# Side-chain swaps in a minibinder against ribosomal protein bS6

The target is small ribosomal subunit protein bS6 from Bacillota, possibly a single domain of it.

Target sequence: MKKYEVLYILANNLDEAAKEAQIAKYEAIVTNAGGEVTTTKWGVKKLAYPINFKSEGYYVLTEFTANADLPLEIERQMRIAKDEVLRFMIVAKD

Starting binder sequence: GESEREEARAKAAEYFQKWDELEQQYEKAGGGPDDREQLKEIQRLEAELEKYARLYLKEAKYLQNQ

Here is the predicted structure of the unmutated complex.
């Protein structure tokens, strides 16, 4: 397994429960595949420019271990979640 | 110092915008390759997305730790 990280931005108009549900969803994708996961909530930050007429987003960094196909599945899930995930960036940590 | 943080914010904004533009192109191309030339374009976009994601994360982590 390789080490990865994803920085993603949740729509800040989501309530706390909806933000936690999104975080839990992506953590579960990792743990169900047998990987390890650690999430750091960076919190509310100004966006570089407005996205969907919002000037702020809720930033989350998730570090995880996985086989190379799993980051592709996480990206697919985040692309589908257009109302919840404004942006996402996944990189290998090596 | 304060000028290093301002430079990091400007770089982060630039890299964020570049990633966003590339992602839009990638989604439009994302019906899957049906010839060799489209496969090259998808692979180029994937490489560019990874490049700007790495550049952005470096600046974003710096700013978070300030």
């Amino acid at each position: 397994m390789k080490k990865y990280e994803v920085l993603y931005i949740l729509a800040n108009n989501l309530d706390e429960a909806a933000k936690e549900a999104q975080i839990a969803k992506y953590e579960a994708i990792v743990t169900n595949a047998g990987g390890e996961v650690t999430t750091t909530k960076w919190g509310v930050k100004k966006l570089a420019y407005p996205i969907n007429f919002k000037s702020e987003g809720y930033y989350v960094l998730t570090e995880f271990t996985a086989n190379a196909d799993l980051p592709l599945e996480i990206e697919r899930q985040m692309r589908i979640a257009k109302d919840e995930v404004l942006r996402f960036m996944i990189v290998a940590k090596d | 110092g304060e000028s290093e943080r301002e430079e990091a914010r400007a770089k982060a904004a630039e890299y964020f915008q570049k990633w966003d533009e590339l992602e839009q192109q990638y989604e439009k191309a994302g019906g899957g390759p049906d010839d060799r030339e489209q496969l090259k374009e998808i692979q180029r976009l994937e490489a560019e997305l990874e490049k700007y994601a790495r550049l952005y994360l470096k600046e974003a982590k710096y700013l978070q730790n300030q």

All structures and binding effects described here are predicted by computation, and none has been measured.

1. The swap E27V, in the binder's first helix, is expected to reduce affinity greatly. Glutamate forms a salt bridge with the target's K82, whereas the short, uncharged valine only grazes the target's R79. This basic patch probably needs an acidic partner. The starting sequence remains the working design.

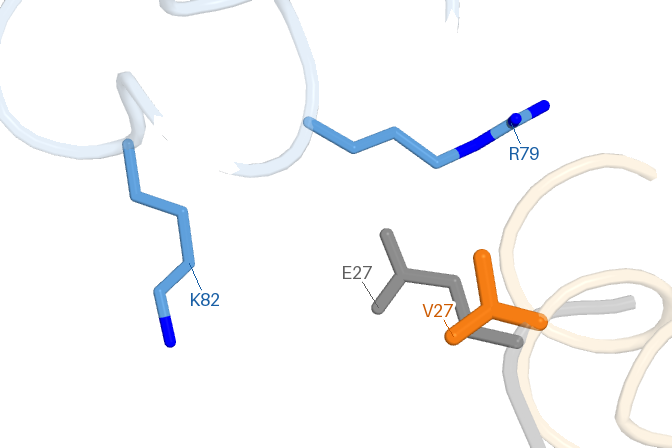
E27V beside target R79 and K82, with the old side chain in gray, the new one in orange and target residues in blue. Only one of the repeated predictions is pictured each time, with dashes for its possible hydrogen bonds; only those that persist from model to model count as bonds in the text.

2. K61I, in the second helix, is also expected to reduce affinity sharply. Lysine pairs its charged tip with the target's E5 and rests against the target's W42. Isoleucine cannot supply that charge, a plausible cause, although the modelled complex is too uncertain to show its contacts.

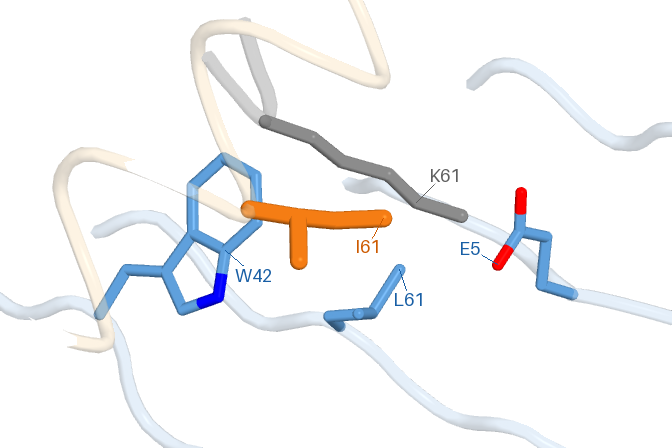
K61I overlaid on the earlier pose, with target E5, W42 and L61.

3. With R54F, in the second helix, expected affinity falls steeply. Arginine lies against the target's V91 and hydrogen-bonds to the target backbone at A92. The variant cannot be placed reliably. A broad, rigid ring may fit poorly where a flexible chain runs along the target's strand.

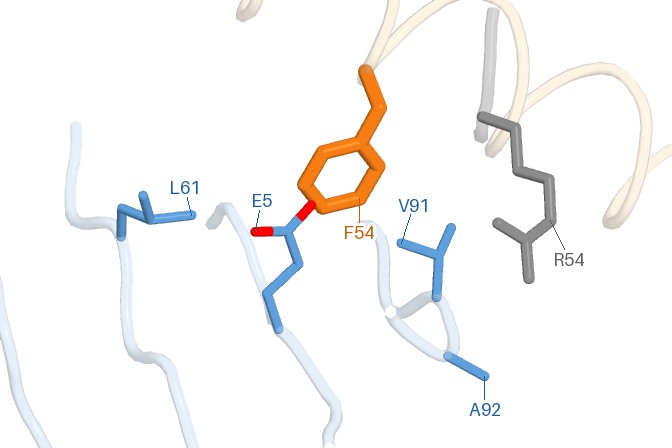
R54F overlaid on the earlier pose, with target E5, L61, V91 and A92.

4. Together, D20R, A53K, R54Q and L57D are expected to reduce affinity severely, and no dependable complex emerges. Binder D20 normally bonds to the target's Y49 and R87, so arginine would replace attraction to R87 with repulsion. A53K and L57D bring charges to a hydrophobic surface formed by target L7, M89 and V91. Any of the swaps could contribute.

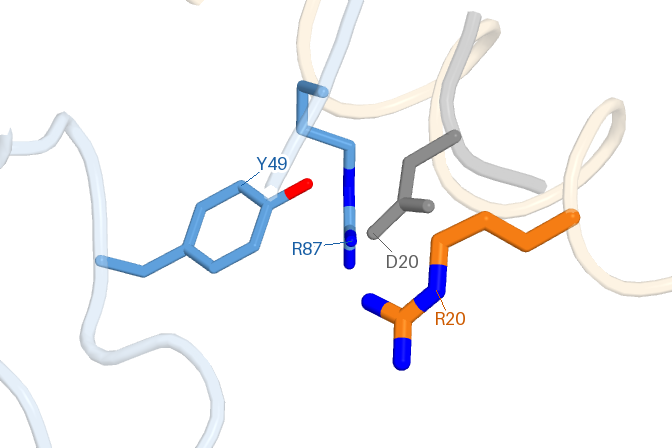
D20R overlaid on the earlier pose, with target Y49 and R87.

5. The first-helix pair W19M and D20Y is expected to reduce affinity. Tryptophan covers target R87, F88 and M89, while methionine reaches only M89. Tyrosine touches the target's Y49 but gives up aspartate's hydrogen bond to it and the salt bridge with R87. Binder E23 switches from target R79 to R87, apparently without making up for these losses.

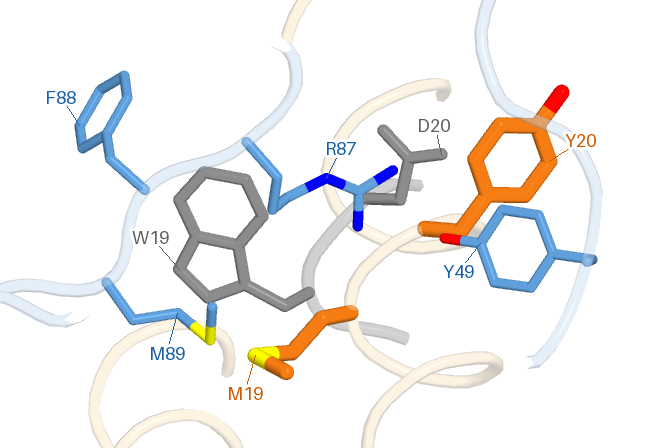
W19M and D20Y with target Y49, R87, F88 and M89.

6. A design combining D20A, E23A, E27D and Q64E is expected to reduce affinity by a wide margin. The two alanines remove the carboxylates that pair with target R87 and R79, and aspartate shortens the reach toward target K82. Q64E puts a charge beside the target's W42 and K45. The lost salt bridges are a reasonable suspect, but the binder's position is too uncertain to confirm this.

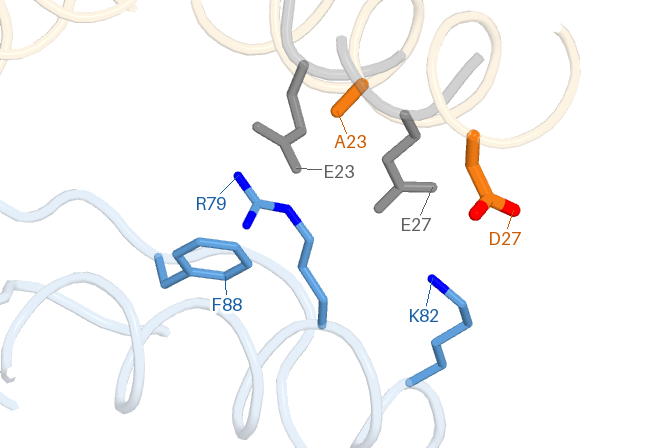
E27D and E23A overlaid on the earlier pose, with target R79, K82 and F88.

7. A60M, in the second helix, is expected to enhance affinity. Alanine touches only the target's W42, whereas methionine extends to L7, K45 and Y59 as well. Its long, flexible, nonpolar chain seems to fill space left open over the target's sheet. Binder Y56 also gains a hydrogen bond to target Y59, while binder W19 loses touch with target R87. This becomes the working design.

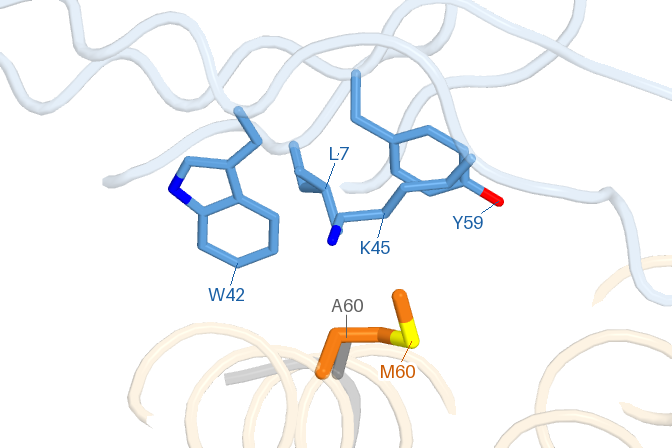
A60M with target L7, W42, K45 and Y59.

8. F16Y with Y26R, both in the first helix, is expected to reduce affinity. Phenylalanine nestles among target I9, Y49, I51, R87 and M89. Tyrosine loses the two isoleucines, perhaps because its hydroxyl is unwelcome among them. The new arginine also brings a positive charge near the target's R79. Either effect could matter, and the working design keeps F16 and Y26.

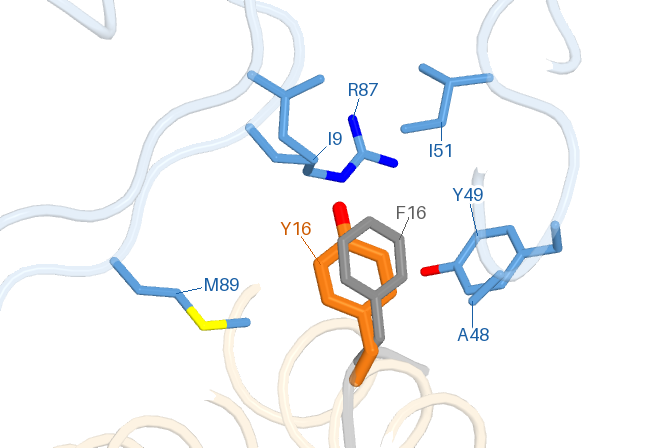
F16Y with target I9, A48, Y49, I51, R87 and M89.

9. The second-helix swaps Q43K and L57I are expected to enhance affinity. In the working design, leucine meets target E5 and L7. Isoleucine meets L7 and V91, so its branched shape may suit these nonpolar residues better. Position 43 makes no lasting contact with either side chain, though an indirect contribution cannot be excluded. Both swaps join the working design.

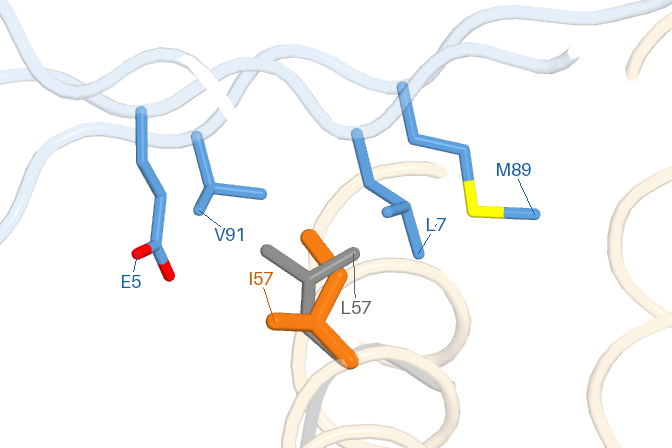
L57I with target E5, L7, M89 and V91.

10. When A13I, Q17L, E23K and Q64M are combined, the expected result is reduced affinity. Binder positions 13 and 17 keep much the same contacts with the target's A48 and Y49. K23 trades a salt bridge with target R79 for one with E75, and binder E27 loses its own bridge to R79. M64 lies against target W42 and K45 but lacks glutamine's hydrogen bond, while binder M60 slips away from target L7 and K45. The cost may be spread over both ends of the interface.

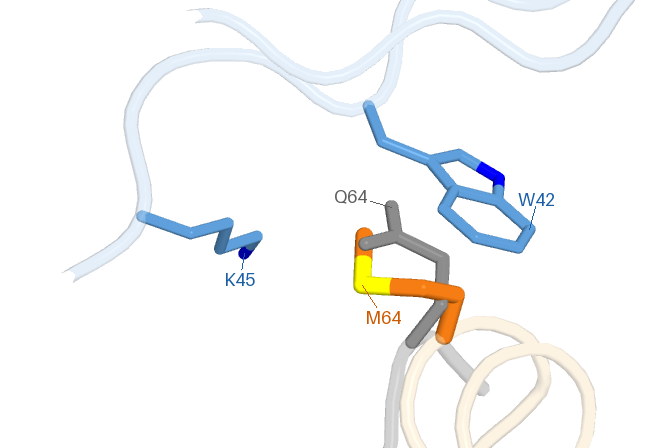
Q64M with target W42 and K45.

11. Q17R, W19H, E23D and E50Q are together expected to enhance affinity. In the second helix, E50 only brushes the target's V91, whereas Q50 settles against it and hydrogen-bonds to the target backbone at I90. An amide can donate such a bond, as a carboxylate cannot. R17 stays on target Y49, D23 preserves the salt bridge with target R79, and the smaller H19 keeps target M89 while releasing F88. The new hydrogen bond is an appealing explanation, but no swap is tested alone. All four enter the working design.

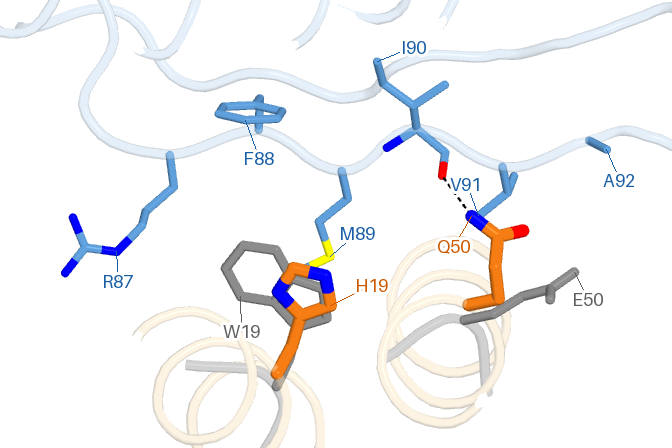
W19H and E50Q with target R87, F88, M89, I90, V91 and A92.

12. A53G with Y62F, in the second helix, is expected to reduce affinity drastically. Glycine removes a methyl group that touches the target's M89 and may loosen the helix, while Y62 has no persistent contact with the target. The variant has no trustworthy placement, and the contacts do not account for so large an effect.

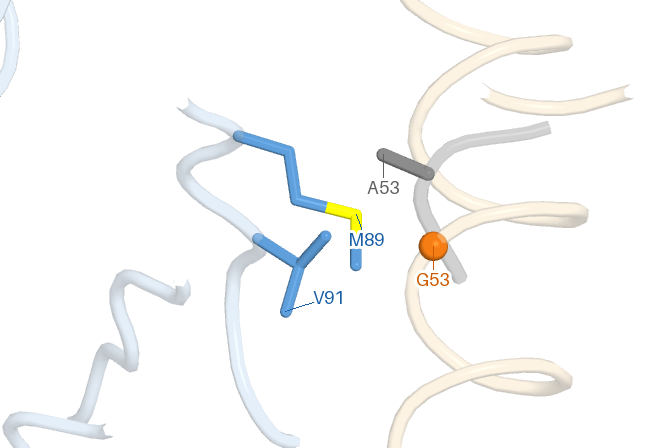
A53G with target M89 and V91.

13. Pairing A53G with R54A is expected to leave affinity about the same. G53 only skims target M89 and V91, and A54 only skims V91. The hydrogen bonds from binder R54 and Q50 to the target backbone both disappear, while binder Y56 gains packing against target Y59. Those bonds therefore seem dispensable here, and glycine at 53 is not always harmful. The tolerance of alanine suggests that R54F suffers more from its ring than from losing arginine. The working design is unchanged.

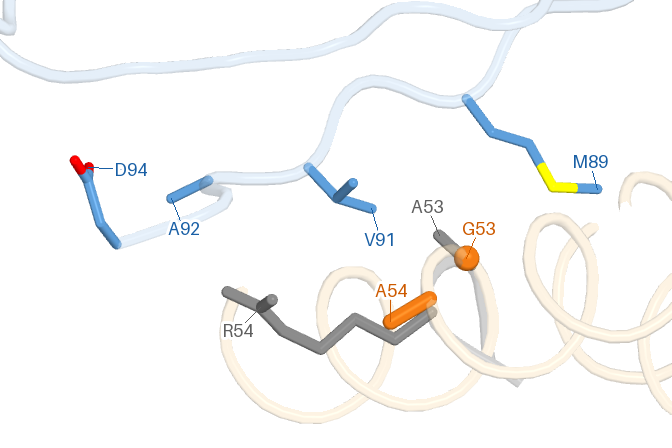
R54A and A53G with target M89, V91, A92 and D94.

14. For R5K with Q64V, essentially no change in affinity is expected. Position 5, early in the first helix, stays clear of the target. Valine keeps glutamine's contact with the target's W42 but cannot hydrogen-bond to K45, and binder F16, D20 and M60 each shed some packing. The contacts do not reveal why these losses cost so little. Neither swap is carried forward.

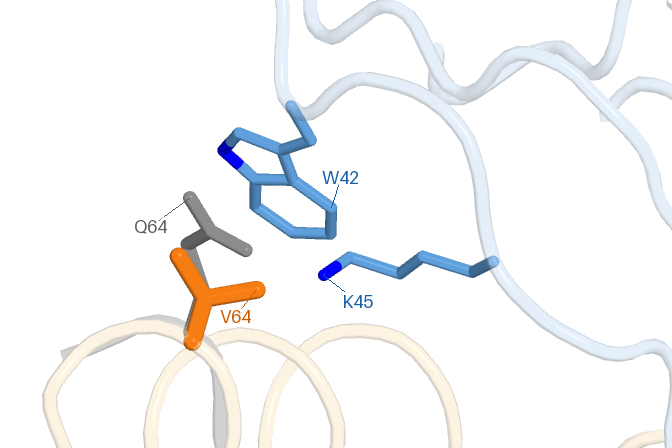
Q64V with target W42 and K45.

15. Q64V on its own is expected to reduce affinity greatly. Valine again keeps target W42 and loses the bond to K45. In addition, binder F16, H19 and D20 lose packing with target I51, M89 and Y49, respectively, and binder E46 approaches the like-charged target E75. Only the conservative R5K separates this design from the previous one, and position 5 offers no contact to explain the gap. The value of the K45 bond remains uncertain.

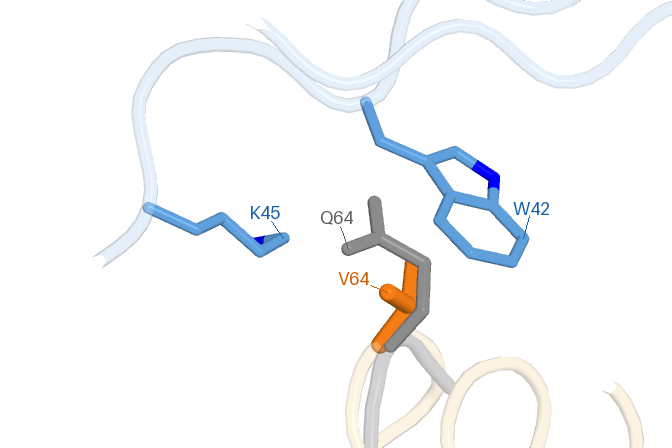
Q64V shown with the target's W42 and K45.

16. A large reduction in affinity is expected from A13G, D20R, Y26E and I57V. Arginine would again face the target's R87 in place of an acidic partner, and valine offers less bulk where isoleucine meets target E5, L7 and V91. Binder positions 13 and 26 have only marginal contacts to lose. The modelled arrangement is unreliable, so the cause cannot be assigned, and the swaps are dropped.

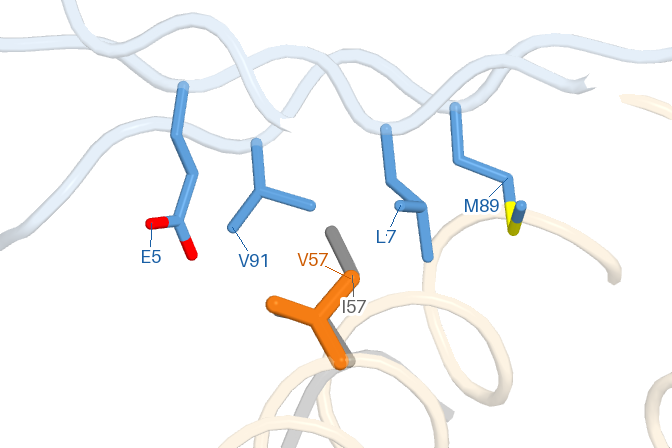
I57V with target E5, L7, M89 and V91.

17. F16L and D20F are jointly expected to reduce affinity. Leucine retains target Y49 and M89 but loses I9, A48, I51 and R87, which suggests that it underfills the site. Phenylalanine at 20 leans on the target's R87 but can form neither the salt bridge with it nor the hydrogen bond to Y49. The working design stands.

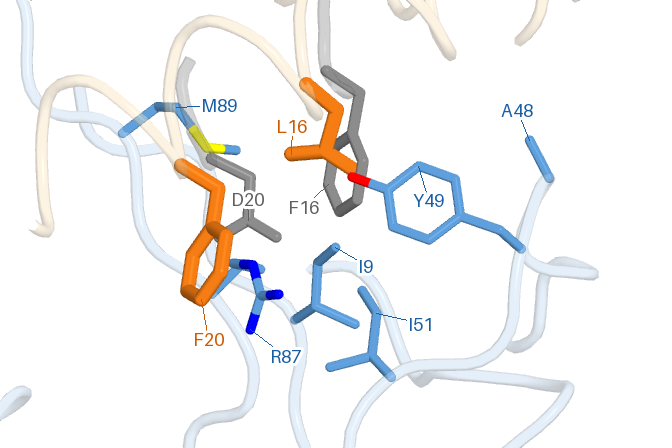
F16L and D20F with target I9, A48, Y49, I51, R87 and M89.

18. The combination of F16Y, D23E, R54F and K61H is expected to reduce affinity heavily, and leaves the binder's placement unresolved. D23E restores the original acid opposite target R79. F16Y adds a hydroxyl near the target's isoleucines, and the shorter, mostly neutral histidine is a poor substitute for lysine at target E5. R54F, already very costly alone, may be sufficient explanation.

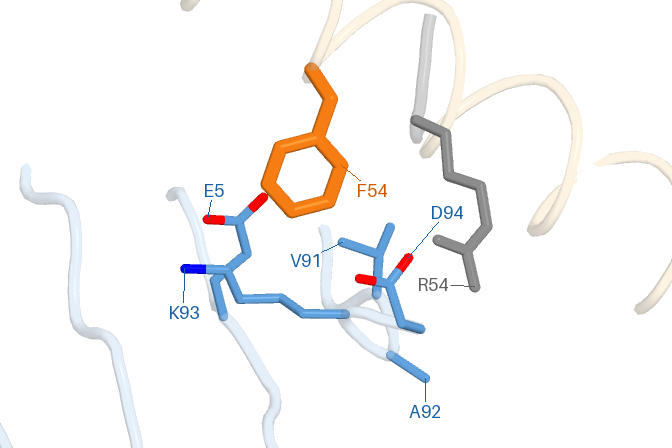
R54F overlaid on the earlier pose, with target E5, V91, A92, K93 and D94.

The best design overall is design 11, which carries Q17R, W19H, E23D, Q43K, E50Q, L57I and A60M. Its interface is modelled with confidence, and its expected affinity is far higher than that of the starting binder.

Final binder sequence: GESEREEARAKAAEYFRKHDELDQQYEKAGGGPDDREQLKEIKRLEAELQKYARLYIKEMKYLQNQ

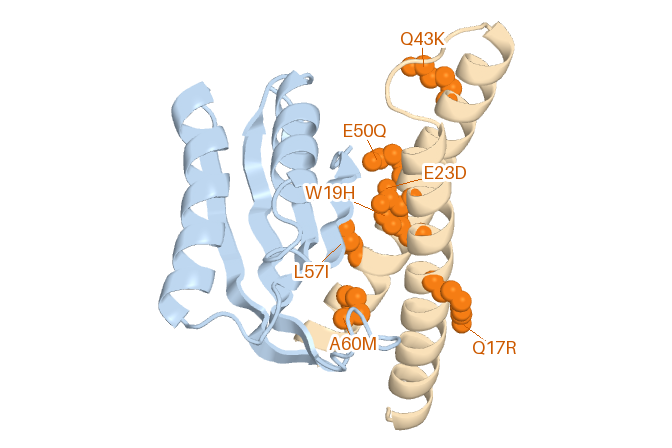
The final complex, with the target in pale blue, the binder in pale orange and side chains that differ from the start as orange spheres.

The predictions favor a binder that covers the hydrophobic face of the bS6 sheet and meets the surrounding charges with opposite ones. In the first helix, they favor phenylalanine at 16, among target I9, Y49, I51 and M89, and aspartate at 20, bonding to target Y49 and R87. Acidic side chains at 23 and 27 suit the basic patch around target R79 and K82. Much of this evidence comes from combined swaps, although position 27 is tested alone.

In the second helix, the clearest gain comes from methionine at 60, reaching target L7, W42, K45 and Y59. The predictions also favor isoleucine at 57 over target L7 and V91, and lysine at 61 opposite target E5. Y56, never varied, sits against target L7 and M89. Glutamines at 50 and 64 are favored more tentatively, since their hydrogen bonds can sometimes be lost without penalty. Positions 53 and 54 tolerate small residues together, and position 19 does not require tryptophan.

The predictions argue against an aromatic ring at 54 and against replacing the charges at 27 or 61 with branched nonpolar side chains. Less directly, they discourage giving up F16 or D20, placing positive charges near target R79 or R87, and putting charged groups on the hydrophobic sheet.